User: The target is L-rhamnose mutarotase from Blautia, and the binder is a nanobody. What does this protein do, and where does the nanobody sit on it? Both chains are numbered sequentially from their first residue.
Target sequence: MKRFGEVIKVKPEKFEEYKKLHNEIWPSIVQKQKEANMQNFTIFYRDGYLFKYFEYVGDNYEEDMKKLAADEENKRWLTFTDPCQEPVETAGEQEWWAPMENIFHIL
Starting nanobody: QVQLQESGGGLVQAGGSLRLSCAASGSPVSTYATTWYRQAPGKQREWVATMTISGRLYYASSVEGRFTLSRDNAKNTVYLQMNSLKPEDTAVYYCNLIYGPADYWGQGTQVTVSS

The predicted pose of the binder on its target:
Amino acid sequence: MKRFGEVIKVKPEKFEEYKKLHNEIWPSIVQKQKEANMQNFTIFYRDGYLFKYFEYVGDNYEEDMKKLAADEENKRWLTFTDPCQEPVETAGEQEWWAPMENIFHIL
Amino acid sequence: QVQLQESGGGLVQAGGSLRLSCAASGSPVSTYATTWYRQAPGKQREWVATMTISGRLYYASSVEGRFTLSRDNAKNTVYLQMNSLKPEDTAVYYCNLIYGPADYWGQGTQVTVSS
């Protein structure tokens, strides 16, 4: 099991839309994330930032993320959610969500 | 209404390069997620690469490091630069644009890589 934390900004004028999209999440997206071996997928909000946490329980993270990126329903979903978001200033050139360092965990 | 025209296919020797173009009309290509697919004879359509609506790039493992997506908004065109081509890359290549419920396809361009 691997634990991931990622951060992005949400545009202030899009936050209510962003919450509504997730409150009405498509069942197909829930299924595709499960097929990508993700669990406990959670997004927190504070002060204009979205903080994503999820756990990965698969055997090949890179391949599962590529399958998810290739998925038609996931691509269509992201056309609604990505316009609500803006990368943090420290995000790398190829990063939308910026990875956060995992500095502590207890069972 | 968005119409797509793929071009740039052809015959090339193994190790060679081609650049495919997907020219869009009717709407800015930058408003869509863009995907290249390919289909070899007798096989199912295979995902090759995607540029998300935010501009992030994802590649199939079979092409990563050899193929590069890019976009030229002034020409309303997305490109697939294909280097170090292999006979296994032989296929008809299709451009696909997605935004919300909208889904547009080109007619495809043939790429043939000889050994």

Expert: The enzyme interconverts the two ring forms of L-rhamnose. The modelled site is mostly helical, running from E62 to P83, with Q94 and W96 added from loops. It mixes charge (E62, E63, E72 and D82 against K66, K75 and R76) with small or greasy spots such as A69, A70 and L78. In the starting nanobody, CDR2 lies over A69, T79, D82 and W96, CDR3 gathers around R76, and framework residues S61 and E64 hold K66. No binding has been measured here: both the structures and the effects described are a prediction model's output.

User: Tell me whether the I53L mutant gains or loses affinity for the target.

Expert: It is predicted to gain affinity, so L53 enters the working design. Position 53 is in CDR2, where I53 packs against the target's T79 and D82. L53 keeps both and adds P83. Elsewhere, I98 gains K75, while S54 loses a hydrogen bond to D82 and Y99 loses T79. Leucine is the same size as isoleucine but branches differently, which probably lets it reach the proline.

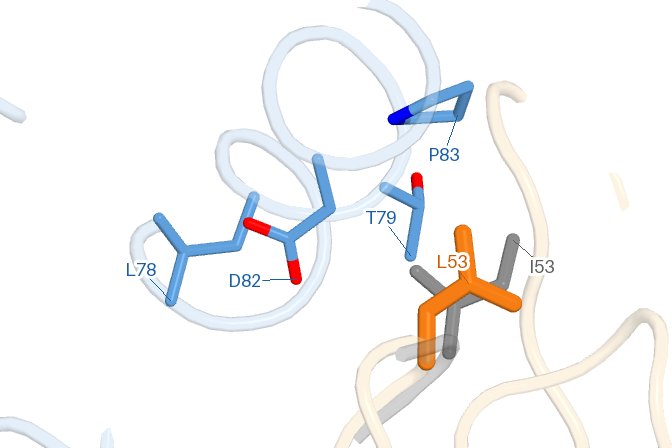
I53L in close-up, with the old side chain in gray, the new one in orange and the target's L78, T79, D82 and P83 in blue. These views use one predicted model apiece and draw its polar contacts as dashes; only those that persist from model to model count as bonds in the text.

User: Does the Y59V/P101V mutant hold on to the target more tightly?

Expert: Seemingly not; its predicted grip loosens greatly, and the working design stays as it is. Y59, in CDR2, only grazes the target's K66, and P101, in CDR3, only grazes R76 and F80. With both changed to valine, the model can't settle on a way for the nanobody to sit. Such slight contacts don't explain so large a loss, and the pair doesn't show which mutation is to blame.

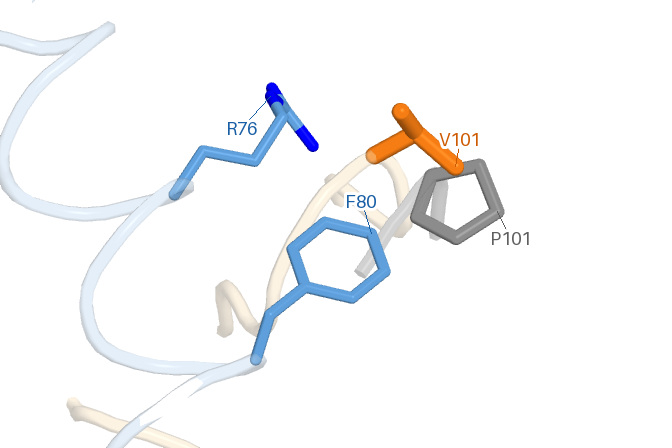
P101V laid onto the earlier design's pose, near the target's R76 and F80.

User: What's T31N/L53I likely to do to binding?

Expert: Likely diminish it, by a plain margin in the prediction, so L53 and T31 stay. T31, in CDR1, has no steady contact with the target, and neither does N31. I53 packs on T79, D82 and P83 just as L53 does. S54 even regains D82 and the backbone of Y59 gains a hydrogen bond to K66, while I98 loses K75. The contacts don't account for the drop, though it agrees with the earlier preference for leucine at 53.

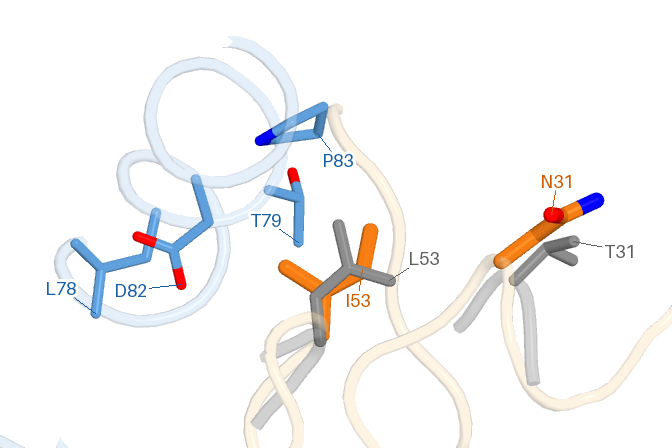
T31N and L53I, with the target's L78, T79, D82 and P83.

User: How would binding to the target shift if the binder took on T52L?

Expert: It would probably strengthen, and the working design now carries L52. In CDR2, T52 makes no steady contact with the target, whereas L52 packs on L78. The likely reason is that a greasy side chain suits a greasy neighbor better than a small polar one does. Around it, the backbones of L57 and Y59 gain hydrogen bonds to Q94 and K66, and Y99 packs on T79 again, while I98 loses K75.

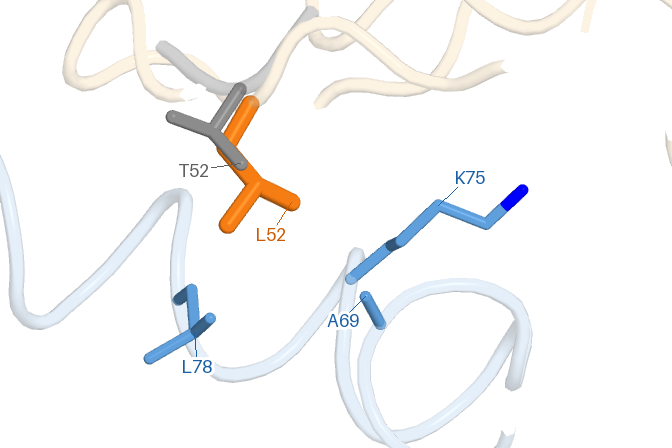
T52L beside the target's A69, K75 and L78.

User: What is the net effect on binding when the working design is altered to give the A102Q mutant?

Expert: A net loss in predicted binding, plain but not drastic, so A102 stays. This CDR3 residue uses its backbone to hydrogen-bond the target's R76, and Q102 keeps that bond. The longer, polar side chain adds no contact of its own. Nothing in the contacts explains the loss; the extra bulk may simply be unwelcome here.

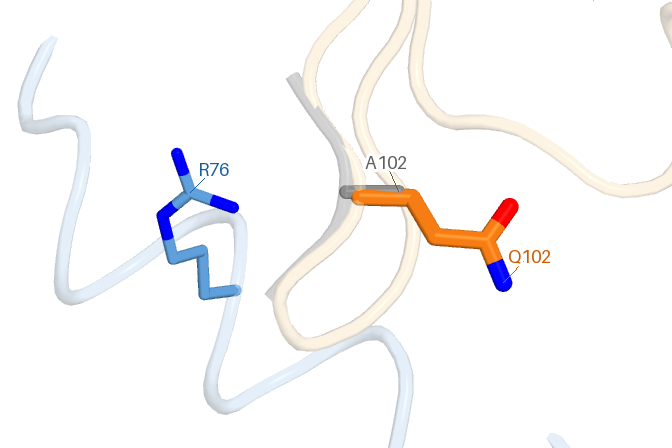
A102Q next to the target's R76.

User: Does Y59F give this binder better affinity for the target than the working design has?

Expert: No, much poorer affinity is predicted, and Y59 stays. The mutation removes only a hydroxyl group, yet the backbone hydrogen bond from position 59 to K66 weakens to a slight touch, and the one from L57 to Q94 disappears. The hydroxyl therefore seems to matter, but it has no steady target contact of its own, so how it helps remains unclear.

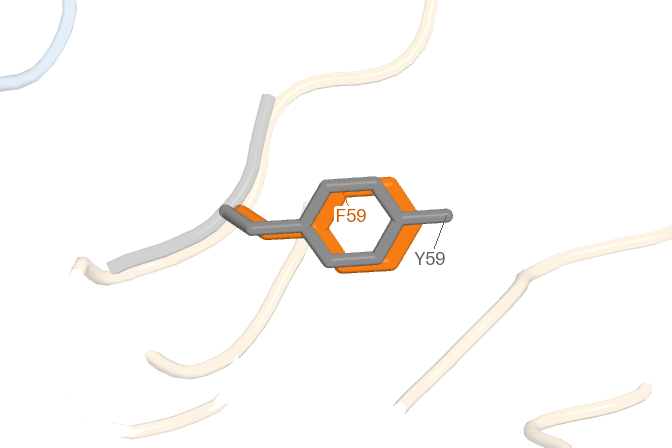
Y59F in CDR2, where no target residue lies close enough to be drawn.

User: Tell me whether the R56H/N96Q mutant gains or loses affinity for the target.

Expert: It is predicted to lose a great deal of affinity, so neither mutation is kept. The side chain of R56, in CDR2, hydrogen-bonds the backbone of the target's Q94 and packs on W96. H56 keeps the bond but loses W96, perhaps because histidine is shorter. In CDR3, N96 barely meets K75, while Q96 gains hydrogen bonds to E72 and K75. The backbone bond from L57 to Q94 also goes. The new bonds evidently don't compensate, but the two mutations can't be judged separately.

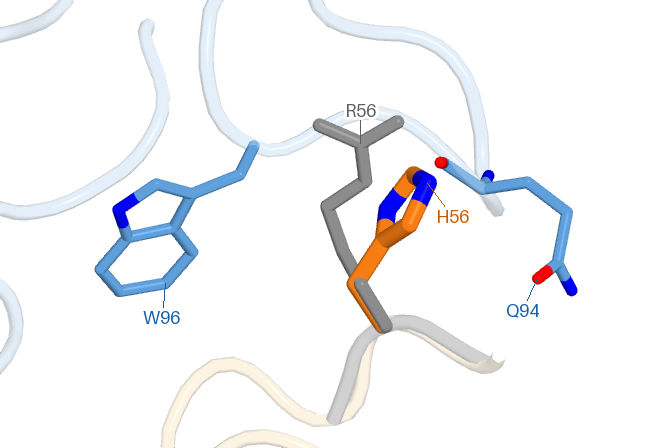
R56H near the target's Q94 and W96.

User: Does the G100M mutant hold on to the target more tightly?

Expert: Seemingly not; its predicted grip loosens greatly, and G100 remains. This CDR3 glycine hydrogen-bonds R76 and T79 through its backbone. With methionine there, the model finds no pose it trusts. Glycine has no side chain, so a long one probably has no room where the loop comes this close to the target.

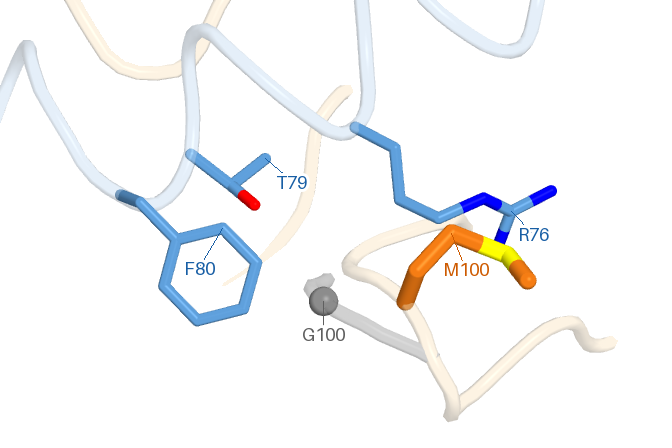
G100M laid onto the earlier design's pose, with the target's R76, T79 and F80.

User: What's Y99I likely to do to binding?

Expert: Likely nothing, so the working design keeps Y99. This CDR3 tyrosine packs on the target's T79, and I99 only brushes it. Losing most of that contact at no predicted cost suggests that it contributes little.

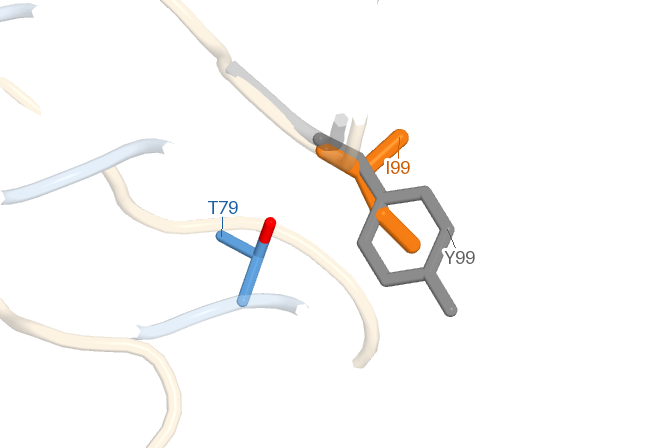
Y99I beside the target's T79.

User: How would binding to the target shift if the binder took on L52K/Y59L?

Expert: It would probably weaken severely, and the working design is unchanged. L52 packs on the target's L78, and the backbone of Y59 hydrogen-bonds K66; with both residues replaced, no reliable pose emerges. A charged lysine is a likely misfit against a leucine. Still, Y59F alone is already predicted to be very costly, so the loss can't be pinned on K52.

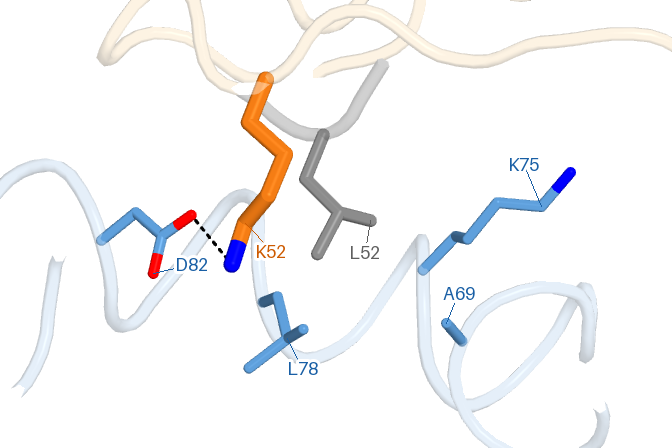
L52K among the target's A69, K75, L78 and D82.

User: What is the net effect on binding when the working design is altered to give the G100S/D103S mutant?

Expert: A large net loss in predicted binding, so both CDR3 residues stay. G100 gives its backbone bonds to R76 and T79. D103 forms a salt bridge with R76, despite having the like-charged E72 close by. In the mutant, the model is no longer sure of any placement. Serine carries no charge, so it can't replace the salt bridge, but it is also larger than glycine at 100, and the two effects are not separated.

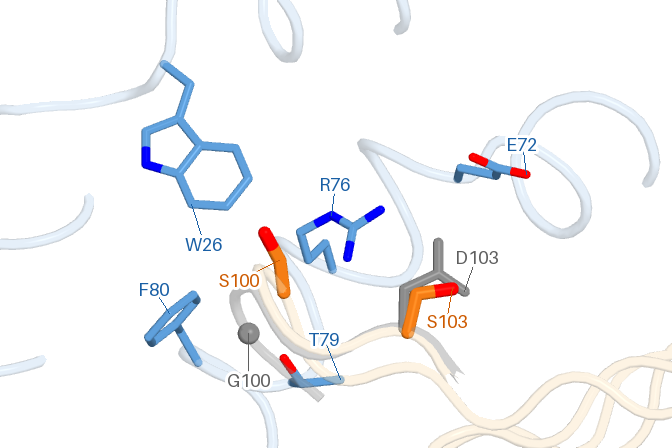
G100S and D103S laid onto the earlier design's pose, with the target's W26, E72, R76, T79 and F80.

User: Does G55N/I98L give this binder better affinity for the target than the working design has?

Expert: Yes, better affinity is predicted, and both mutations are carried forward. In CDR2, position 55 barely touches the target's Q94 as either glycine or asparagine. In CDR3, I98 packs on R76, while L98 packs on both K75 and R76. The gain comes even though the backbones of L57 and Y59 lose their bonds to Q94 and K66. The added K75 contact may help, but the pair doesn't show which mutation matters.

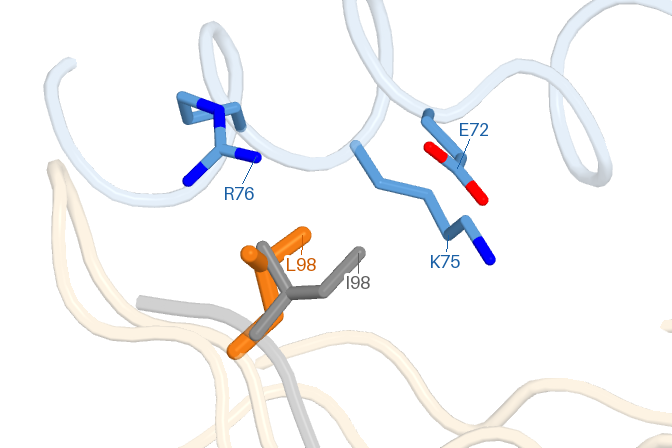
I98L with the target's E72, K75 and R76.

User: Tell me whether the S54R/G100W mutant gains or loses affinity for the target.

Expert: It is predicted to lose a great deal of affinity, and S54 and G100 stay. S54, in CDR2, packs on the target's W96, and G100 hydrogen-bonds R76 and T79 through its backbone. Both replacements are far bulkier, and the model can't place the mutant with confidence. Crowding is the likely reason, at one position or both; for G100, it agrees with the loss seen with methionine.

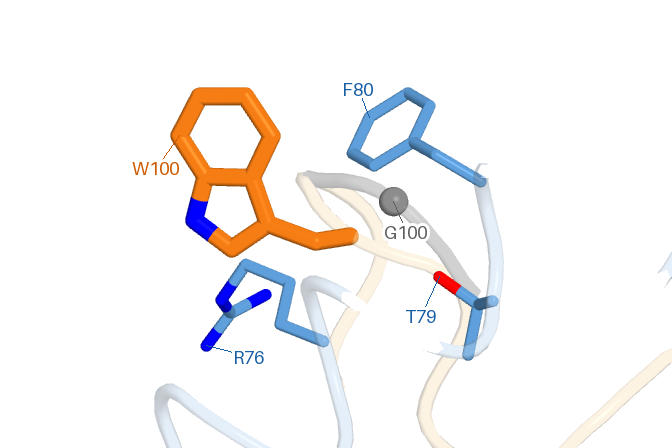
G100W laid onto the earlier design's pose, with the target's R76, T79 and F80.

User: Does the R56K mutant hold on to the target more tightly?

Expert: Seemingly not; its predicted grip stays similar, so R56 is retained. In the current model R56 packs on the target's W96, and K56 does the same. Both side chains are long and positively charged, which probably makes them interchangeable here.

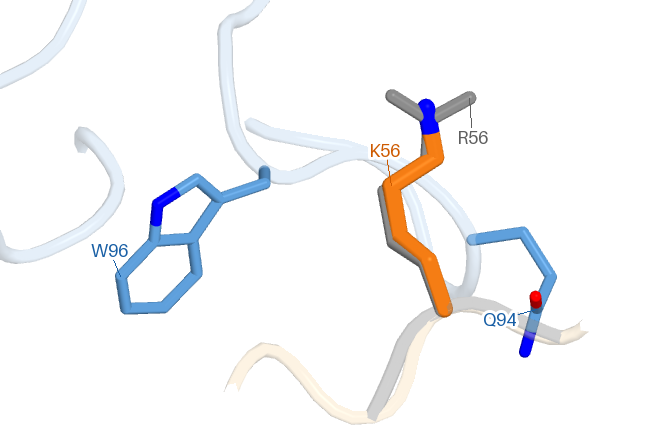
R56K beside the target's Q94 and W96.

User: What's A102V/D103G likely to do to binding?

Expert: Likely diminish it, and by a large margin, so the working design is unchanged. A102 and V102 both barely meet the target's R76. D103 has a salt bridge with R76, whereas G103 has no steady contact at all, and W47 in the framework also loses K66. The missing negative charge is the likeliest reason, though V102 may share the blame.

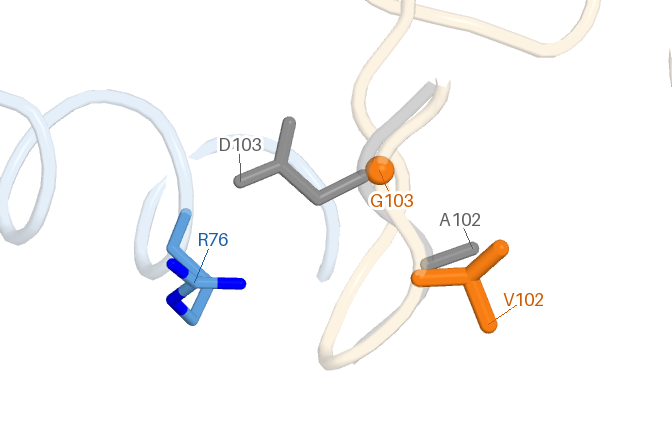
A102V and D103G near the target's R76.

User: How would binding to the target shift if the binder took on L52F/Y58F?

Expert: It would probably strengthen, and both CDR2 mutations join the working design. L52 packs on the target's L78 alone, while F52 packs on A69, K75 and L78. F58 stays on A69, as Y58 does, without the hydroxyl. W47 gains A69, and T35 loses its hydrogen bond to K75. The larger, aromatic F52 probably covers more of this patch, but the two mutations arrive together and the credit stays shared.

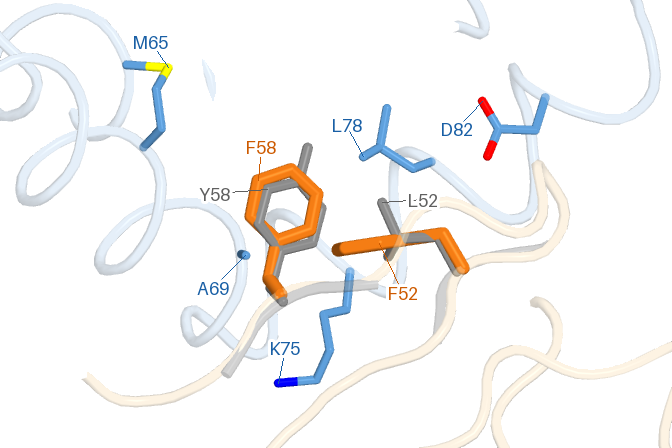
L52F and Y58F over the target's M65, A69, K75, L78 and D82.

User: What is the net effect on binding when the working design is altered to give the L98V mutant?

Expert: No net effect is predicted, so L98 stays. L98 packs on the target's K75, R76 and T79; the smaller V98 keeps the first two and gives up T79. Around K75, A33, T35 and N96 gain contacts while T50 loses its own. These shifts may roughly cancel out.

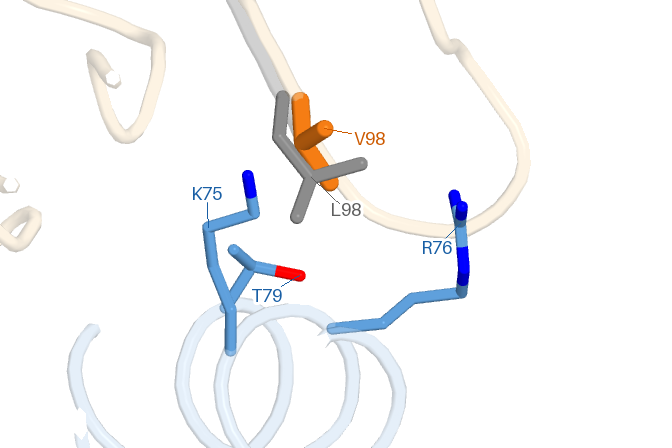
L98V with the target's K75, R76 and T79.

User: Does F52G give this binder better affinity for the target than the working design has?

Expert: No, far poorer affinity is predicted, and F52 stays. F52 packs on the target's A69, K75 and L78. Glycine has no side chain to do that, and the model loses its confident pose. As the only mutation, it ties the loss to position 52, where a sizeable greasy side chain seems to be important.

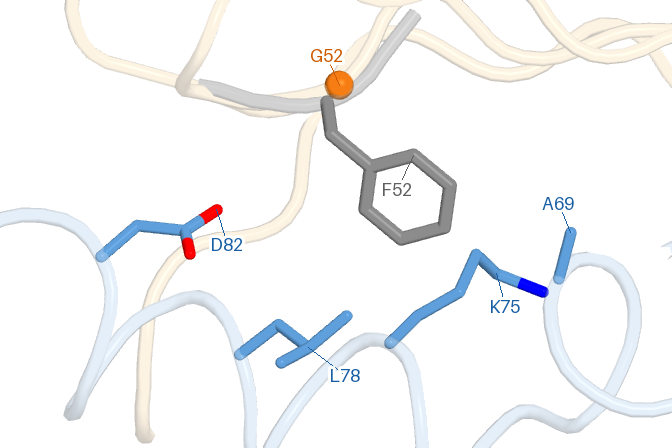
F52G laid onto the earlier design's pose, with the target's A69, K75, L78 and D82.

User: Tell me whether the Y99L mutant gains or loses affinity for the target.

Expert: Neither; predicted affinity is unchanged, and Y99 stays. Here the tyrosine only grazes the target's T79 and P83, and L99 only grazes T79. With so little contact to lose, a neutral result is unsurprising, and it matches the one for isoleucine.

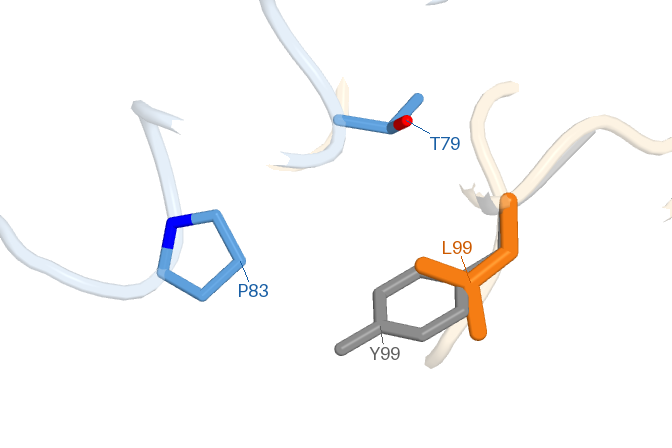
Y99L near the target's T79 and P83.

User: Which design is the best overall, and how does it compare with the start?

Expert: It is the working design with F52, L53, N55, F58 and L98, and its predicted binding is far better than the starting nanobody's. The model is confident of its interface.
Best design: QVQLQESGGGLVQAGGSLRLSCAASGSPVSTYATTWYRQAPGKQREWVATMFLSNRLFYASSVEGRFTLSRDNAKNTVYLQMNSLKPEDTAVYYCNLLYGPADYWGQGTQVTVSS

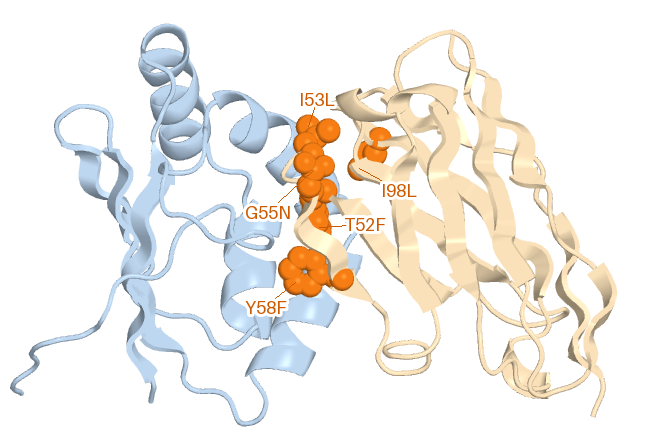
The whole final complex, with the target in pale blue, the binder in pale orange and the side chains that differ from the start as orange spheres.

User: What does this target want from a binder?

Expert: The predictions favor a greasy CDR2 over the helical patch. Position 52 wants a sizeable greasy side chain: leucine improves on threonine, phenylalanine does better still in a shared change, and glycine is very costly. Leucine is preferred at 53, and F58 rests on A69. Position 56 wants a long, positive side chain over W96, as either arginine or lysine. Y59 is best left alone, since every replacement tried comes with a large loss, even though its target contacts are slight.

In CDR3, the predictions favor keeping G100 bare, because its backbone bonds R76 and T79 and every larger residue tried there goes with a large loss. They also favor a negative charge at 103 to pair with R76, though D103 is only ever replaced alongside a neighbor. A102 is best kept small. Position 98 accepts leucine or valine near K75 and R76, and 99 tolerates a swap to isoleucine or leucine. In the framework, W47, S61 and E64 contact K66 but are never varied, so their importance is untested.

What to avoid, then, is bulk at 100, loss of the greasy side chain at 52 and, probably, loss of the charge at 103.